# Substitutions in a nanobody against ribosomal protein L29: a step-by-step reading

The target is the 50S ribosomal protein L29 from a candidate-phylum bacterium, a component of the large ribosomal subunit; the chain used here may be one domain of it. The binder is a nanobody of 113 residues. Both chains are numbered sequentially from their first residue, so antibody numbering schemes do not apply.

Target sequence: MADGILSLQELERSRRQHIRELKLIERMTDEQFEIFKKNFSLGVCDPKIRRREAIEVLKSMILTNLSLQRQKETQSG

Starting nanobody: DVQLQASGGGSVQAGGSLRLSCVASQNIQSFFFLGWYRQVPGSQRERVALIGRYPIISAGSVEGRFTISRDNAKNSIYLQMNNLKPEDSAVYYCRAFGGRSYWGQGTQVTVSS

The predicted pose of the binder on its target:
Amino acid sequence: MADGILSLQELERSRRQHIRELKLIERMTDEQFEIFKKNFSLGVCDPKIRRREAIEVLKSMILTNLSLQRQKETQSG
Amino acid sequence: DVQLQASGGGSVQAGGSLRLSCVASQNIQSFFFLGWYRQVPGSQRERVALIGRYPIISAGSVEGRFTISRDNAKNSIYLQMNNLKPEDSAVYYCRAFGGRSYWGQGTQVTVSS
């Protein structure tokens, strides 16, 4: 049985944060991202991350988040 | 809690290969992603490669010489390192991210010219 690290509430909170960041980063140029990257979670934890990579990681995290939520809801139901 | 154990480091001559392994104490599908990082004394840890359930572009890492992989059944990720160069010498750490970061203890890679 796969166990989640985060509760349903924590998953939702994290997903909202990642979606907000994704929307902002997608509207930036690469140069803007380099200026503002420390305002984003991935820019803080990975200072050399480039904008294209951050977008890819955020999309992957959002999809994984939804999968984990569905898994937890199925176990409840 | 979450424990990560890295292994597979060692000494090798330039042009050689090594395969690093990292075993997690918890189902790796529970993390948003996992990855390999490396660090030389006096520098910040540098991302080498990331892997998740869904494709993530590796950080163009190391001129295409390194390949990350995962085996869910073994709760493991791997880093295949080919055509090693002296500048690849570092302590290599595995990381799992699931709301916070969890780090392995590291494994030393030393490449002689």
């Amino acid at each position: 049985m796969a166990d989640g690290i985060l509760s349903l509430q924590e998953l939702e909170r994290s997903r909202r944060q990642h979606i907000r960041e994704l929307k902002l980063i997608e509207r930036m140029t690469d140069e803007q991202f380099e200026i503002f990257k420390k305002n984003f979670s991935l820019g803080v934890c990975d200072p050399k991350i480039r904008r294209r990579e951050a977008i890819e990681v955020l999309k992957s995290m959002i999809l994984t988040n939804l999968s984990l939520q569905r898994q937890k809801e199925t176990q409840s139901g | 809690d979450v424990q990560l154990q890295a292994s597979g480091g060692g000494s090798v001559q330039a042009g050689g290969s090594l395969r690093l392994s990292c075993v997690a104490s918890q189902n790796i599908q529970s993390f948003f992603f996992l990855g390999w990082y490396r660090q030389v004394p006096g520098s910040q840890r540098e991302r080498v490669a990331l892997i998740g359930r869904y494709p993530i572009i590796s950080a163009g890492s190391v001129e295409g010489r390194f390949t990350i992989s995962r085996d869910n059944a073994k709760n493991s990720i791997y880093l295949q390192m080919n055509n090693l160069k002296p500048e690849d010498s570092a302590v290599y750490y595995c990381r799992a991210f699931g709301g916070r970061s969890y780090w392995g203890q590291g494994t030393q890679v030393t490449v002689s010219s």

All structures and binding effects below are computed estimates, and none has been tested in the laboratory.

The site on the target is mostly helical. Its nonpolar part includes Leu11, Leu42, Val57, Met61, Leu63 and Leu68, with Ile5 and Leu6 on a nearby loop. Polar residues such as Ser14, Ser60, Thr64, Asn65, Ser67 and Gln71 are mixed in, and one side is charged, with Asp46, Lys48, Glu53 and Glu56.

In the starting model, three phenylalanines in the nanobody's CDR1 covered much of the nonpolar surface: Phe31 on Ile5, Phe32 in a wide pocket from Leu6 to Leu68, and Phe33 on Val57 and Met61. In CDR2, Arg53 hydrogen-bonded to Ser67, Tyr54 lay on Ser60 and Leu63, and Ile56 lay on Val57 and Ser60. Framework Arg47 formed salt bridges with Asp46 and Glu53, and Phe97 in CDR3 sat against Met61.

Each step was made on the current lead, meaning the best design up to that point.

## Step 1: phenylalanine 32 to tyrosine, phenylalanine 33 to tyrosine

This step changed two neighboring CDR1 residues. The pair was predicted to bind far worse, so the lead stayed as it was. Phe32 had been packed among target residues Leu6, Leu11, His18, Met61, Thr64, Asn65 and Leu68, and Phe33 against Val57 and Met61. With both tyrosines, the model found no placement it could trust. One possible reason is that a polar hydroxyl at position 33 suits nonpolar Val57 and Met61 poorly, but the step does not separate the two changes.

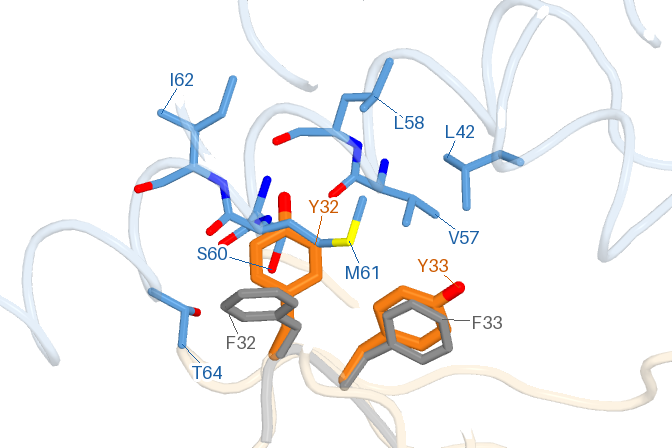
Phenylalanine 32 and 33 to tyrosine, laid onto the earlier pose near target residues Val57, Met61 and Thr64; old side chains are gray, new ones orange and target residues blue. Each close-up shows one of several predicted models, with close polar atoms joined by dashes; the text goes by what most predictions agree on, which may be fewer bonds.

## Step 2: glutamine 29 to leucine, phenylalanine 32 to tyrosine

Both substitutions were again in CDR1. Predicted affinity decreased greatly, and neither was kept. Gln29 had made only marginal contact with the target's Leu68, while Phe32 filled the pocket described above. The modeled complex lost its reliable arrangement. Such a slight contact at position 29 does not explain so large a drop, and the cause remains open.

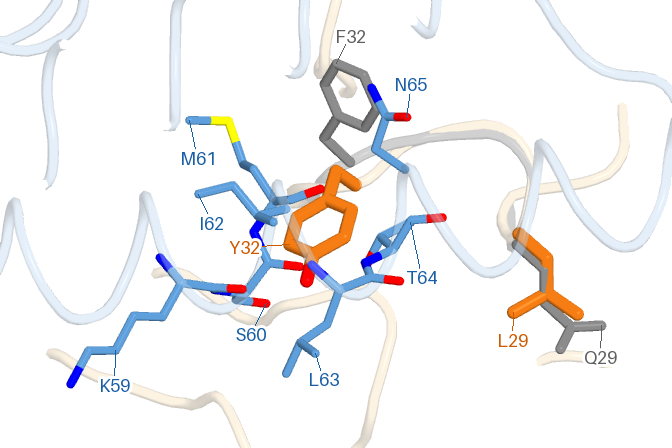
Glutamine 29 to leucine and phenylalanine 32 to tyrosine, laid onto the earlier pose near target residues Met61, Thr64 and Asn65.

## Step 3: serine 30 to isoleucine, tyrosine 54 to histidine

One substitution fell in CDR1 and the other in CDR2. Together they were expected to hurt binding badly, and the lead was unchanged. Ser30 had sat at the edge of the site, lightly touching Asp3, Gly4, Ile5 and Leu68. Tyr54 had packed on Ser60 and Leu63, and its backbone hydrogen-bonded to Ser60. No dependable pose remained for the variant. Histidine offers a smaller, more polar ring than tyrosine, but the contacts do not show which change mattered.

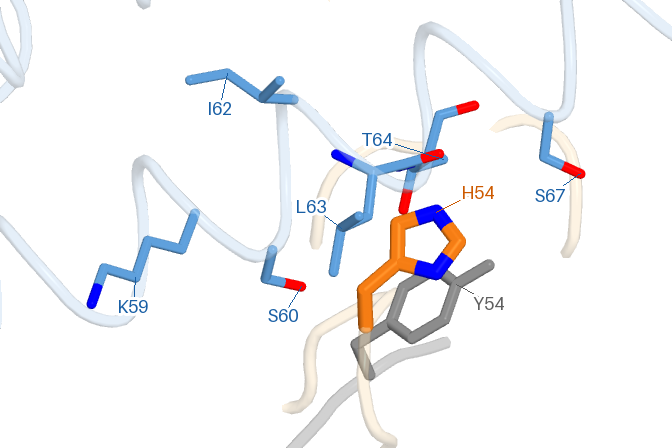
Tyrosine 54 to histidine, laid onto the earlier pose near target residues Ser60, Leu63 and Ser67.

## Step 4: isoleucine 56 to serine, serine 58 to glutamate

Here two CDR2 residues changed. The variant was much less likely to bind, by the model, and was dropped. Ile56 had packed on the target's Val57 and Ser60, and Ser58 had lightly touched Glu53. The model could not place the new version with confidence. A plausible reading is that serine gave up nonpolar contact with Val57 while glutamate brought negative charge toward Glu53; their shares cannot be divided.

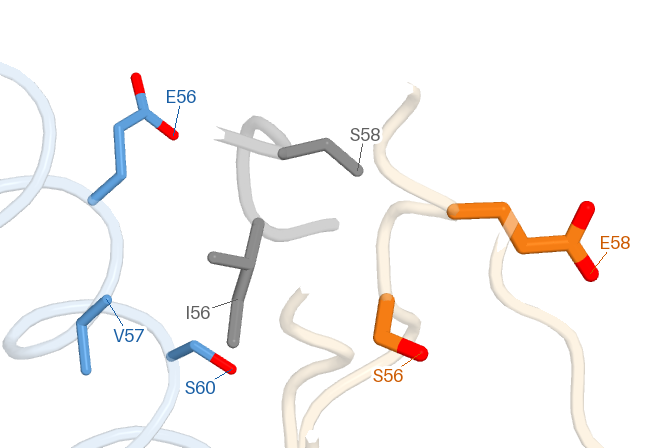
Isoleucine 56 to serine and serine 58 to glutamate, laid onto the earlier pose near target residues Glu56, Val57 and Ser60.

## Step 5: phenylalanine 32 to threonine, glycine 98 to serine

This step paired the central CDR1 position with a CDR3 glycine. Predicted binding was greatly reduced, and the lead stood. Phe32 had been the most widely connected side chain in the interface, whereas Gly98 only grazed Ile5 and Leu6. The variant had no trustworthy pose. Threonine is much smaller and has no aromatic ring, so it probably could not fill the space between Leu6 and Leu68, although the serine may also have contributed.

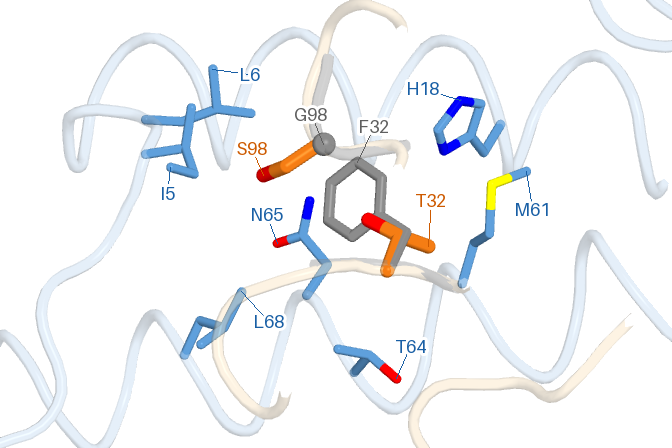
Phenylalanine 32 to threonine and glycine 98 to serine, laid onto the earlier pose near target residues Leu6, His18, Met61 and Leu68.

## Step 6: serine 30 to tyrosine, arginine 53 to valine

One CDR1 and one CDR2 residue were replaced. The model expected far weaker binding, and both substitutions were discarded. Arg53 had hydrogen-bonded to the target's Ser67, while Ser30 had made only light contacts around Ile5. Neither new side chain could be placed reliably. Valine's side chain cannot hydrogen-bond, which may account for part of the loss; the effect of the larger tyrosine at position 30 is unresolved.

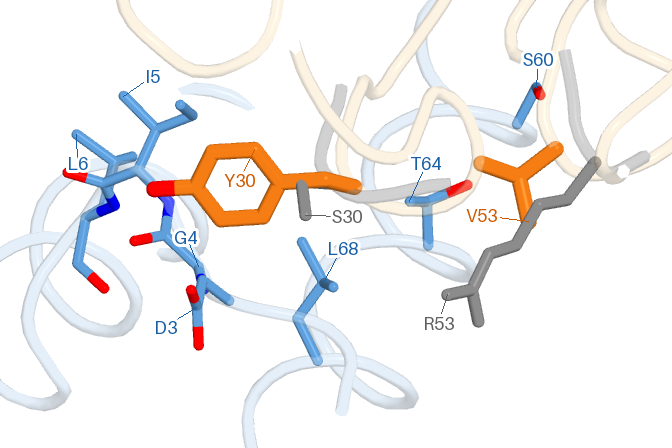
Serine 30 to tyrosine and arginine 53 to valine, laid onto the earlier pose near target residues Ile5, Ser60, Thr64 and Leu68.

## Step 7: phenylalanine 32 to tyrosine, isoleucine 57 to leucine

Tyrosine returned at CDR1 position 32, now with a substitution in CDR2. This pair was predicted to bind far better and became the current lead, so both changes were carried forward. Tyr32 kept its packing on Leu6, His18, Met61, Thr64 and Asn65, and added hydrogen bonds to Ser14 and Asn65. Residue 57, which had only brushed Glu56, now hydrogen-bonded to it through its backbone. Tyrosine probably suits this mixed pocket because it is both aromatic and polar, though the credit may be shared with Leu57.

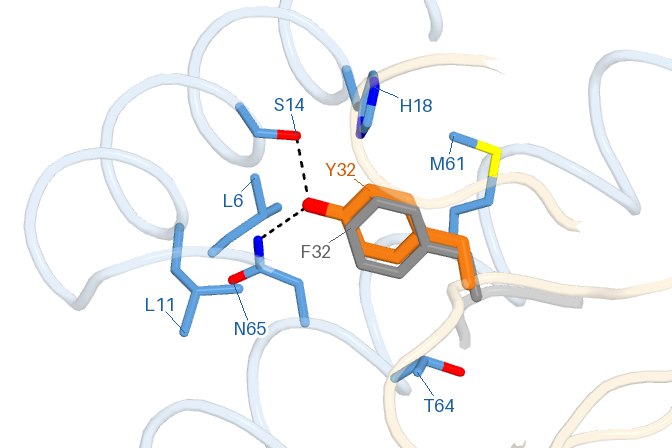
Phenylalanine 32 to tyrosine near target residues Leu6, Ser14, His18, Met61 and Asn65.

## Step 8: tyrosine 54 to histidine, arginine 95 to histidine

The substitutions were in CDR2 and CDR3. Predicted affinity decreased sharply, and the step 7 design remained the lead. Tyr54 had packed on Ser60, Leu63 and Thr64, with a backbone hydrogen bond to Ser60, and Arg95 had packed on Cys45. The model lost confidence in the whole arrangement. Histidine is shorter than arginine and may have reached Cys45 less well, but this pair does not isolate that effect.

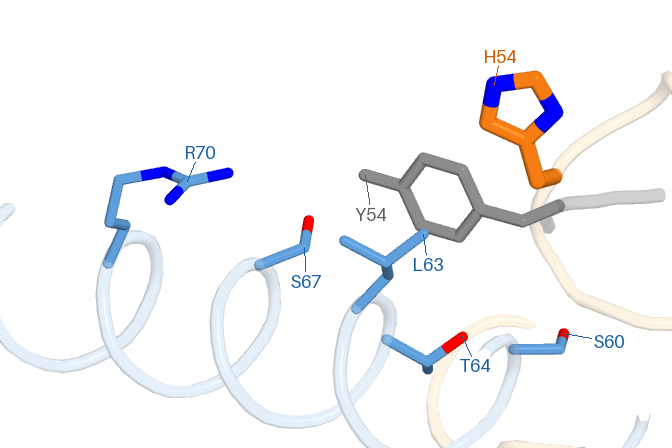
Tyrosine 54 to histidine, laid onto the earlier pose near target residues Ser60, Leu63, Thr64 and Ser67.

## Step 9: serine 30 to aspartate, proline 55 to valine

This step changed the edge of CDR1 and the middle of CDR2. Predicted binding was improved, and both substitutions entered the current lead. Asp30 made the same light contacts with Gly4, Ile5 and Leu68 as serine had. Val55 went from a marginal touch on Ser60 to packing on Glu56, Val57 and Ser60. Nearby, Leu50 now packed on Val57, and Leu57 on Glu53 and Val57, while Tyr54 and Ile56 each lost one contact. The added nonpolar contact around Val57 is the likeliest reason, but aspartate's part was not tested separately.

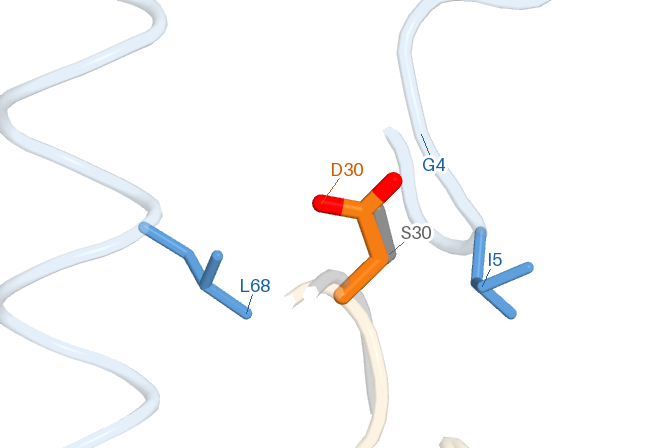
Serine 30 to aspartate near target residues Gly4, Ile5 and Leu68.

## Step 10: valine 55 to histidine, leucine 57 to lysine

Two CDR2 side chains that lay near Val57 were replaced with more polar ones. The variant was predicted to bind far worse, and the lead did not change. Neither His55 nor Lys57 held a steady contact with the target. Leu50 also lost its packing on Val57, Arg53 lost a hydrogen bond to Gln71, and the nanobody's Asp1 came close to the target's like-charged Asp3. Lysine might have been expected to suit nearby Glu53 and Glu56, so the loss of nonpolar contact probably outweighed any gain from charge.

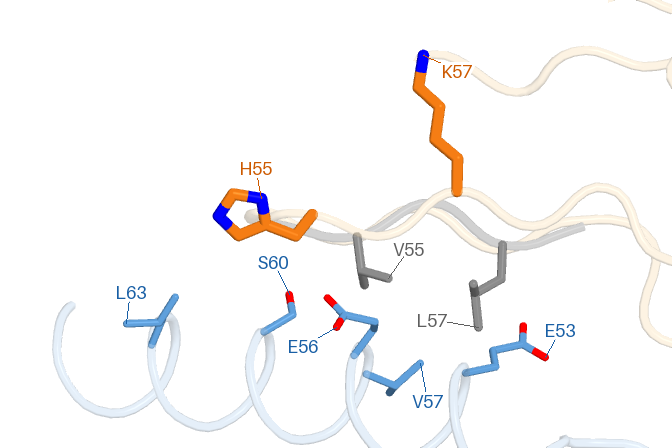
Valine 55 to histidine and leucine 57 to lysine near target residues Glu53, Glu56, Val57 and Ser60.

## Step 11: phenylalanine 33 to tyrosine, leucine 57 to lysine

Lysine was tried again at position 57, this time with a CDR1 substitution. The pair was expected to hurt binding severely and was not kept. In the lead, Phe33 packed on Leu42, Val57 and Met61, a fully nonpolar set, and Leu57 packed on Glu53 and Val57. No confident arrangement survived. Both changes added polarity beside Val57, which may be why, though neither can be blamed alone.

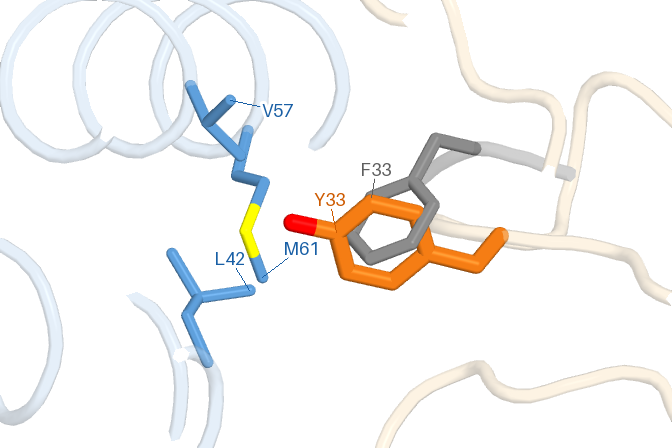
Phenylalanine 33 to tyrosine near target residues Leu42, Val57 and Met61.

## Step 12: tyrosine 32 to asparagine, glycine 98 to serine

The central CDR1 tyrosine and the CDR3 glycine were both replaced. By the model, this version was far less likely to bind, and the lead was retained. Tyr32 had combined packing with hydrogen bonds to Ser14 and Asn65; Gly98 had only grazed Ile5 and Leu6. The variant's pose could not be trusted. Asparagine is polar but lacks a ring, so it probably could not replace the packing.

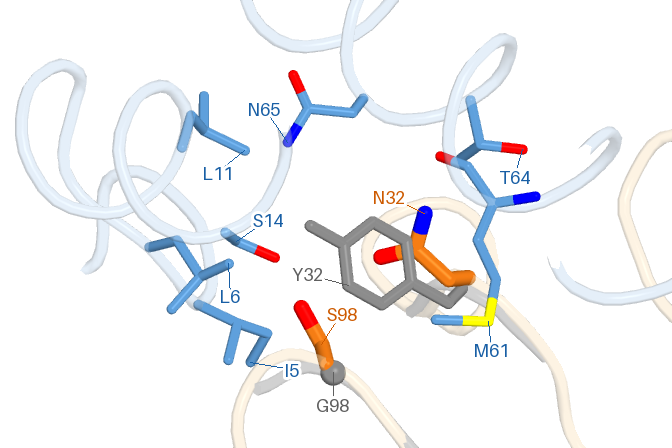
Tyrosine 32 to asparagine and glycine 98 to serine, laid onto the earlier pose near target residues Leu6, Ser14, Met61 and Asn65.

## Step 13: tyrosine 32 to asparagine, tyrosine 54 to isoleucine

Asparagine was tried at position 32 again, now beside a CDR2 change. Predicted affinity again decreased greatly, and nothing was carried forward. Two tyrosines were removed at once: Tyr32 from its pocket, and Tyr54 from Ser60 and Leu63. The model found no convincing pose. The lost aromatic surface is a reasonable explanation, but the share due to Ile54 is unknown.

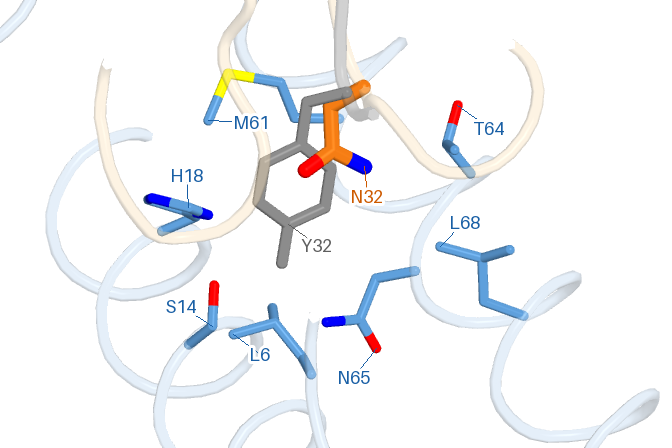
Tyrosine 32 to asparagine, laid onto the earlier pose near target residues Ser14, His18, Met61 and Asn65.

## Step 14: tyrosine 32 to histidine, phenylalanine 33 to tyrosine

Both substitutions swapped one ring for another in CDR1. Predicted binding was much reduced, and the lead held. Histidine kept some aromatic and polar character at position 32, but its ring is smaller than tyrosine's. At position 33, tyrosine again placed a hydroxyl near Leu42, Val57 and Met61. The result was another unreliable pose, possibly from poorer filling at one position and added polarity at the other.

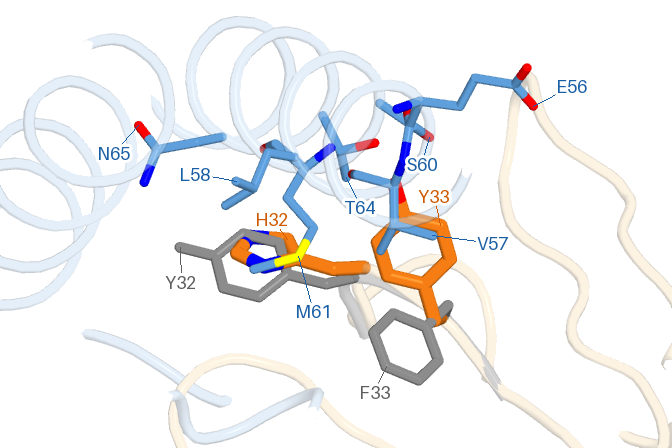
Tyrosine 32 to histidine and phenylalanine 33 to tyrosine, laid onto the earlier pose near target residues Val57, Met61, Thr64 and Asn65.

## Step 15: tyrosine 54 to glutamine, leucine 57 to arginine

Two CDR2 residues became longer or more polar in character. The model predicted far worse binding, so the lead stayed. Tyr54 had covered Ser60 and Leu63, and Leu57 had covered Glu53 and Val57. Neither contact could be relied on afterward. As with lysine, arginine's positive charge near the glutamates brought no predicted benefit, perhaps because leucine's nonpolar contact was lost; glutamine's effect was not isolated.

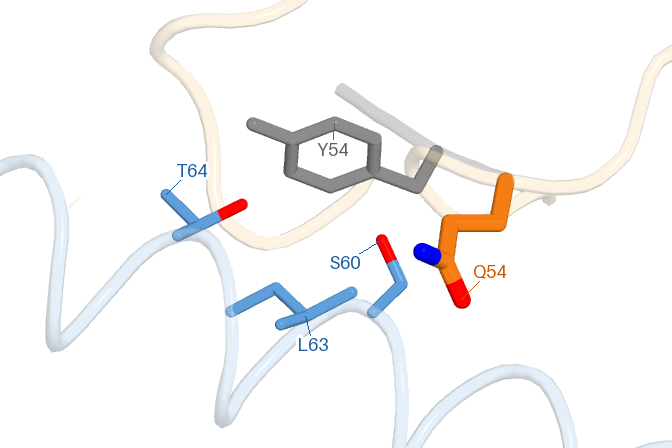
Tyrosine 54 to glutamine near target residues Ser60, Leu63 and Thr64.

## Step 16: aspartate 30 to glutamine, tyrosine 54 to histidine

This step revisited the edge of CDR1 and position 54 in CDR2. Predicted binding was essentially unchanged, and the lead was kept. Gln30 packed on Ile5, and its side chain hydrogen-bonded to that residue's backbone. His54 preserved the packing on Ser60 and Leu63 and the backbone hydrogen bond to Ser60. Arg53, however, lost its hydrogen bond to Gln71. The gain and the loss may have roughly balanced.

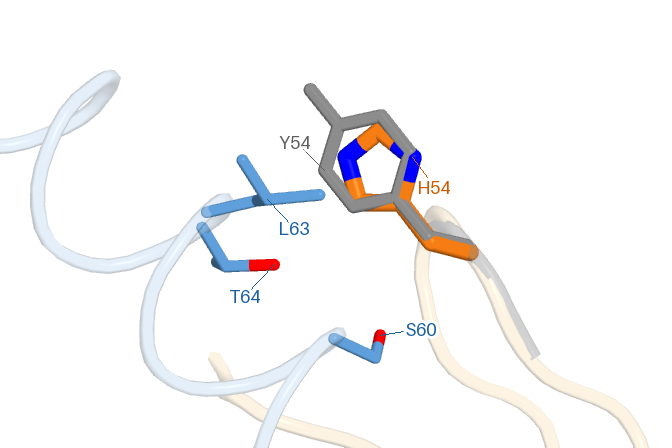
Tyrosine 54 to histidine near target residues Ser60, Leu63 and Thr64.

## Step 17: tyrosine 32 to isoleucine, valine 55 to isoleucine

Isoleucine was placed at one CDR1 and one CDR2 position. The pair was expected to hurt binding greatly, and the lead was unchanged. Val55 had packed on Glu56, Val57 and Ser60, and isoleucine there is a modest change in size. At position 32, isoleucine is nonpolar but has neither a ring nor a hydrogen-bonding group. That second change is the more likely cause of the lost pose, though this is only an inference.

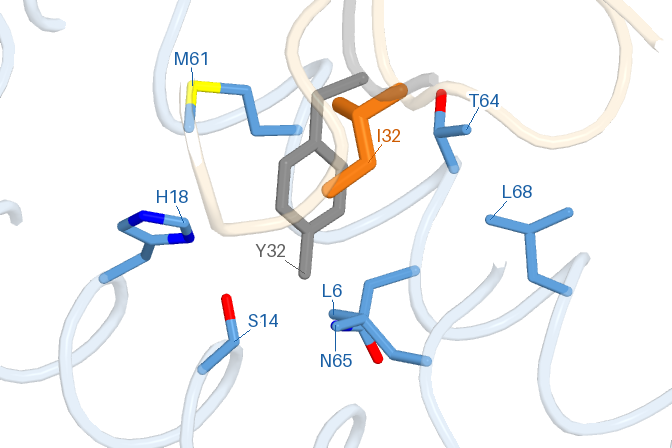
Tyrosine 32 to isoleucine near target residues Leu6, Ser14, His18, Met61 and Asn65.

## Step 18: arginine 53 to leucine, leucine 57 to lysine

Two CDR2 residues effectively exchanged character, one losing its charge and the other gaining one. Predicted affinity fell steeply, and neither change was adopted. Arg53 had packed on Thr64 and hydrogen-bonded to Ser67 and Gln71, and Leu57 had packed on Glu53 and Val57. The model no longer gave a dependable complex. Leucine's side chain cannot hydrogen-bond to Ser67 or Gln71, which probably contributed alongside the lysine.

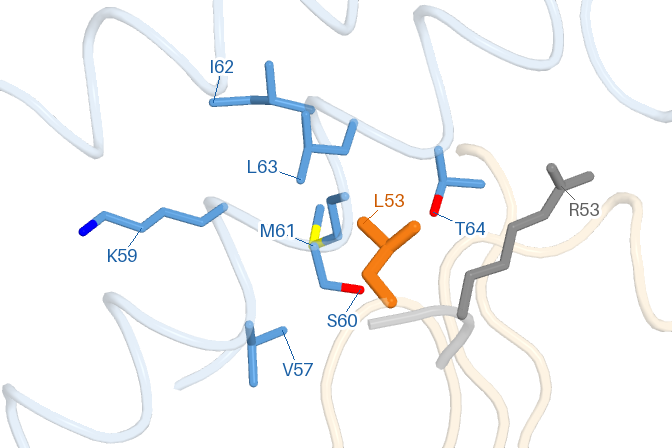
Arginine 53 to leucine, laid onto the earlier pose near target residues Ser60, Leu63 and Thr64.

## Step 19: leucine 50 to phenylalanine, glycine 98 to tyrosine

Larger aromatic residues were introduced in CDR2 and CDR3. The variant was predicted to bind far worse, and the lead was not replaced. This happened despite new contacts: Tyr98 packed on Ile5, Leu6, Leu11 and Leu68, Tyr102 packed on Ile5, and Arg95's side chain hydrogen-bonded to the backbone of Cys45. In exchange, Phe50 left Val57 for Asp46, Phe33 lost Met61, and Arg95 lost its packing on Cys45. The bulk may have disturbed the established core, but the contacts alone do not fully explain so large a drop.

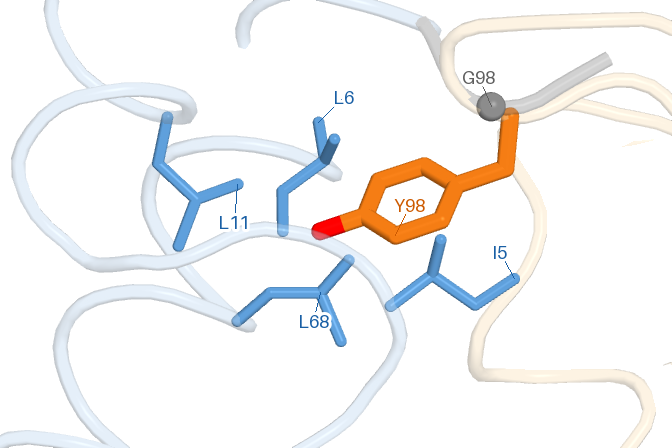
Glycine 98 to tyrosine near target residues Ile5, Leu6, Leu11 and Leu68.

## The final design

The best design was the one reached at step 9. It carries serine 30 to aspartate, phenylalanine 32 to tyrosine, proline 55 to valine and isoleucine 57 to leucine, and it is predicted to bind far better than the start.

Final nanobody: DVQLQASGGGSVQAGGSLRLSCVASQNIQDFYFLGWYRQVPGSQRERVALIGRYVILSAGSVEGRFTISRDNAKNSIYLQMNNLKPEDSAVYYCRAFGGRSYWGQGTQVTVSS

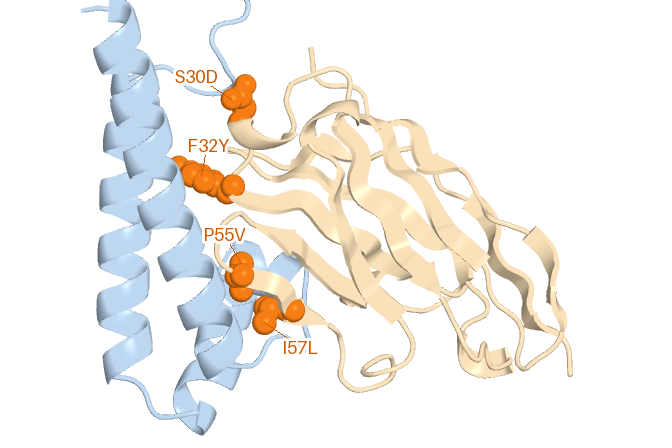
The whole final complex, with the target in pale blue, the nanobody in pale orange and the side chains that differ from the start as orange spheres.

## What this target wants from a binder

The predictions favor an aromatic residue with a polar group at nanobody position 32, where Leu6 and Met61 lie beside Ser14 and Asn65. Tyrosine fit that description in the final design. Threonine, asparagine, histidine and isoleucine all fared far worse there, though always alongside a second change. Tyrosine also failed in two early pairs, so its success depended on what accompanied it.

Around the target's Val57, the predictions favor nonpolar side chains: Phe33, Leu50, Val55 and Leu57. Tyrosine at 33 and lysine or arginine at 57 failed in every pair that contained them. The nearby glutamates are therefore a weak argument for positive charge at 57. Framework Arg47 already forms salt bridges with Asp46 and Glu53, although that position was never varied.

Arg53 appears worth keeping for its hydrogen bonds to Ser67 and Gln71, since valine and leucine both did badly in pairs. Position 54 needs a side chain that can cover Ser60 and Leu63. Tyrosine did so, and histidine was tolerated once, but isoleucine and glutamine came only in failed pairs. Position 30 looks more permissive toward polar residues: aspartate and glutamine were both accepted, while isoleucine and tyrosine appeared in failures.

Finally, the predictions advise caution with bulk at Leu50 and Gly98. Extra contacts there did not make up for disturbing the existing ones, although the two positions were not tested apart. Against this site, protecting the fit around Val57 and Met61 looks more useful than adding contacts at the edge.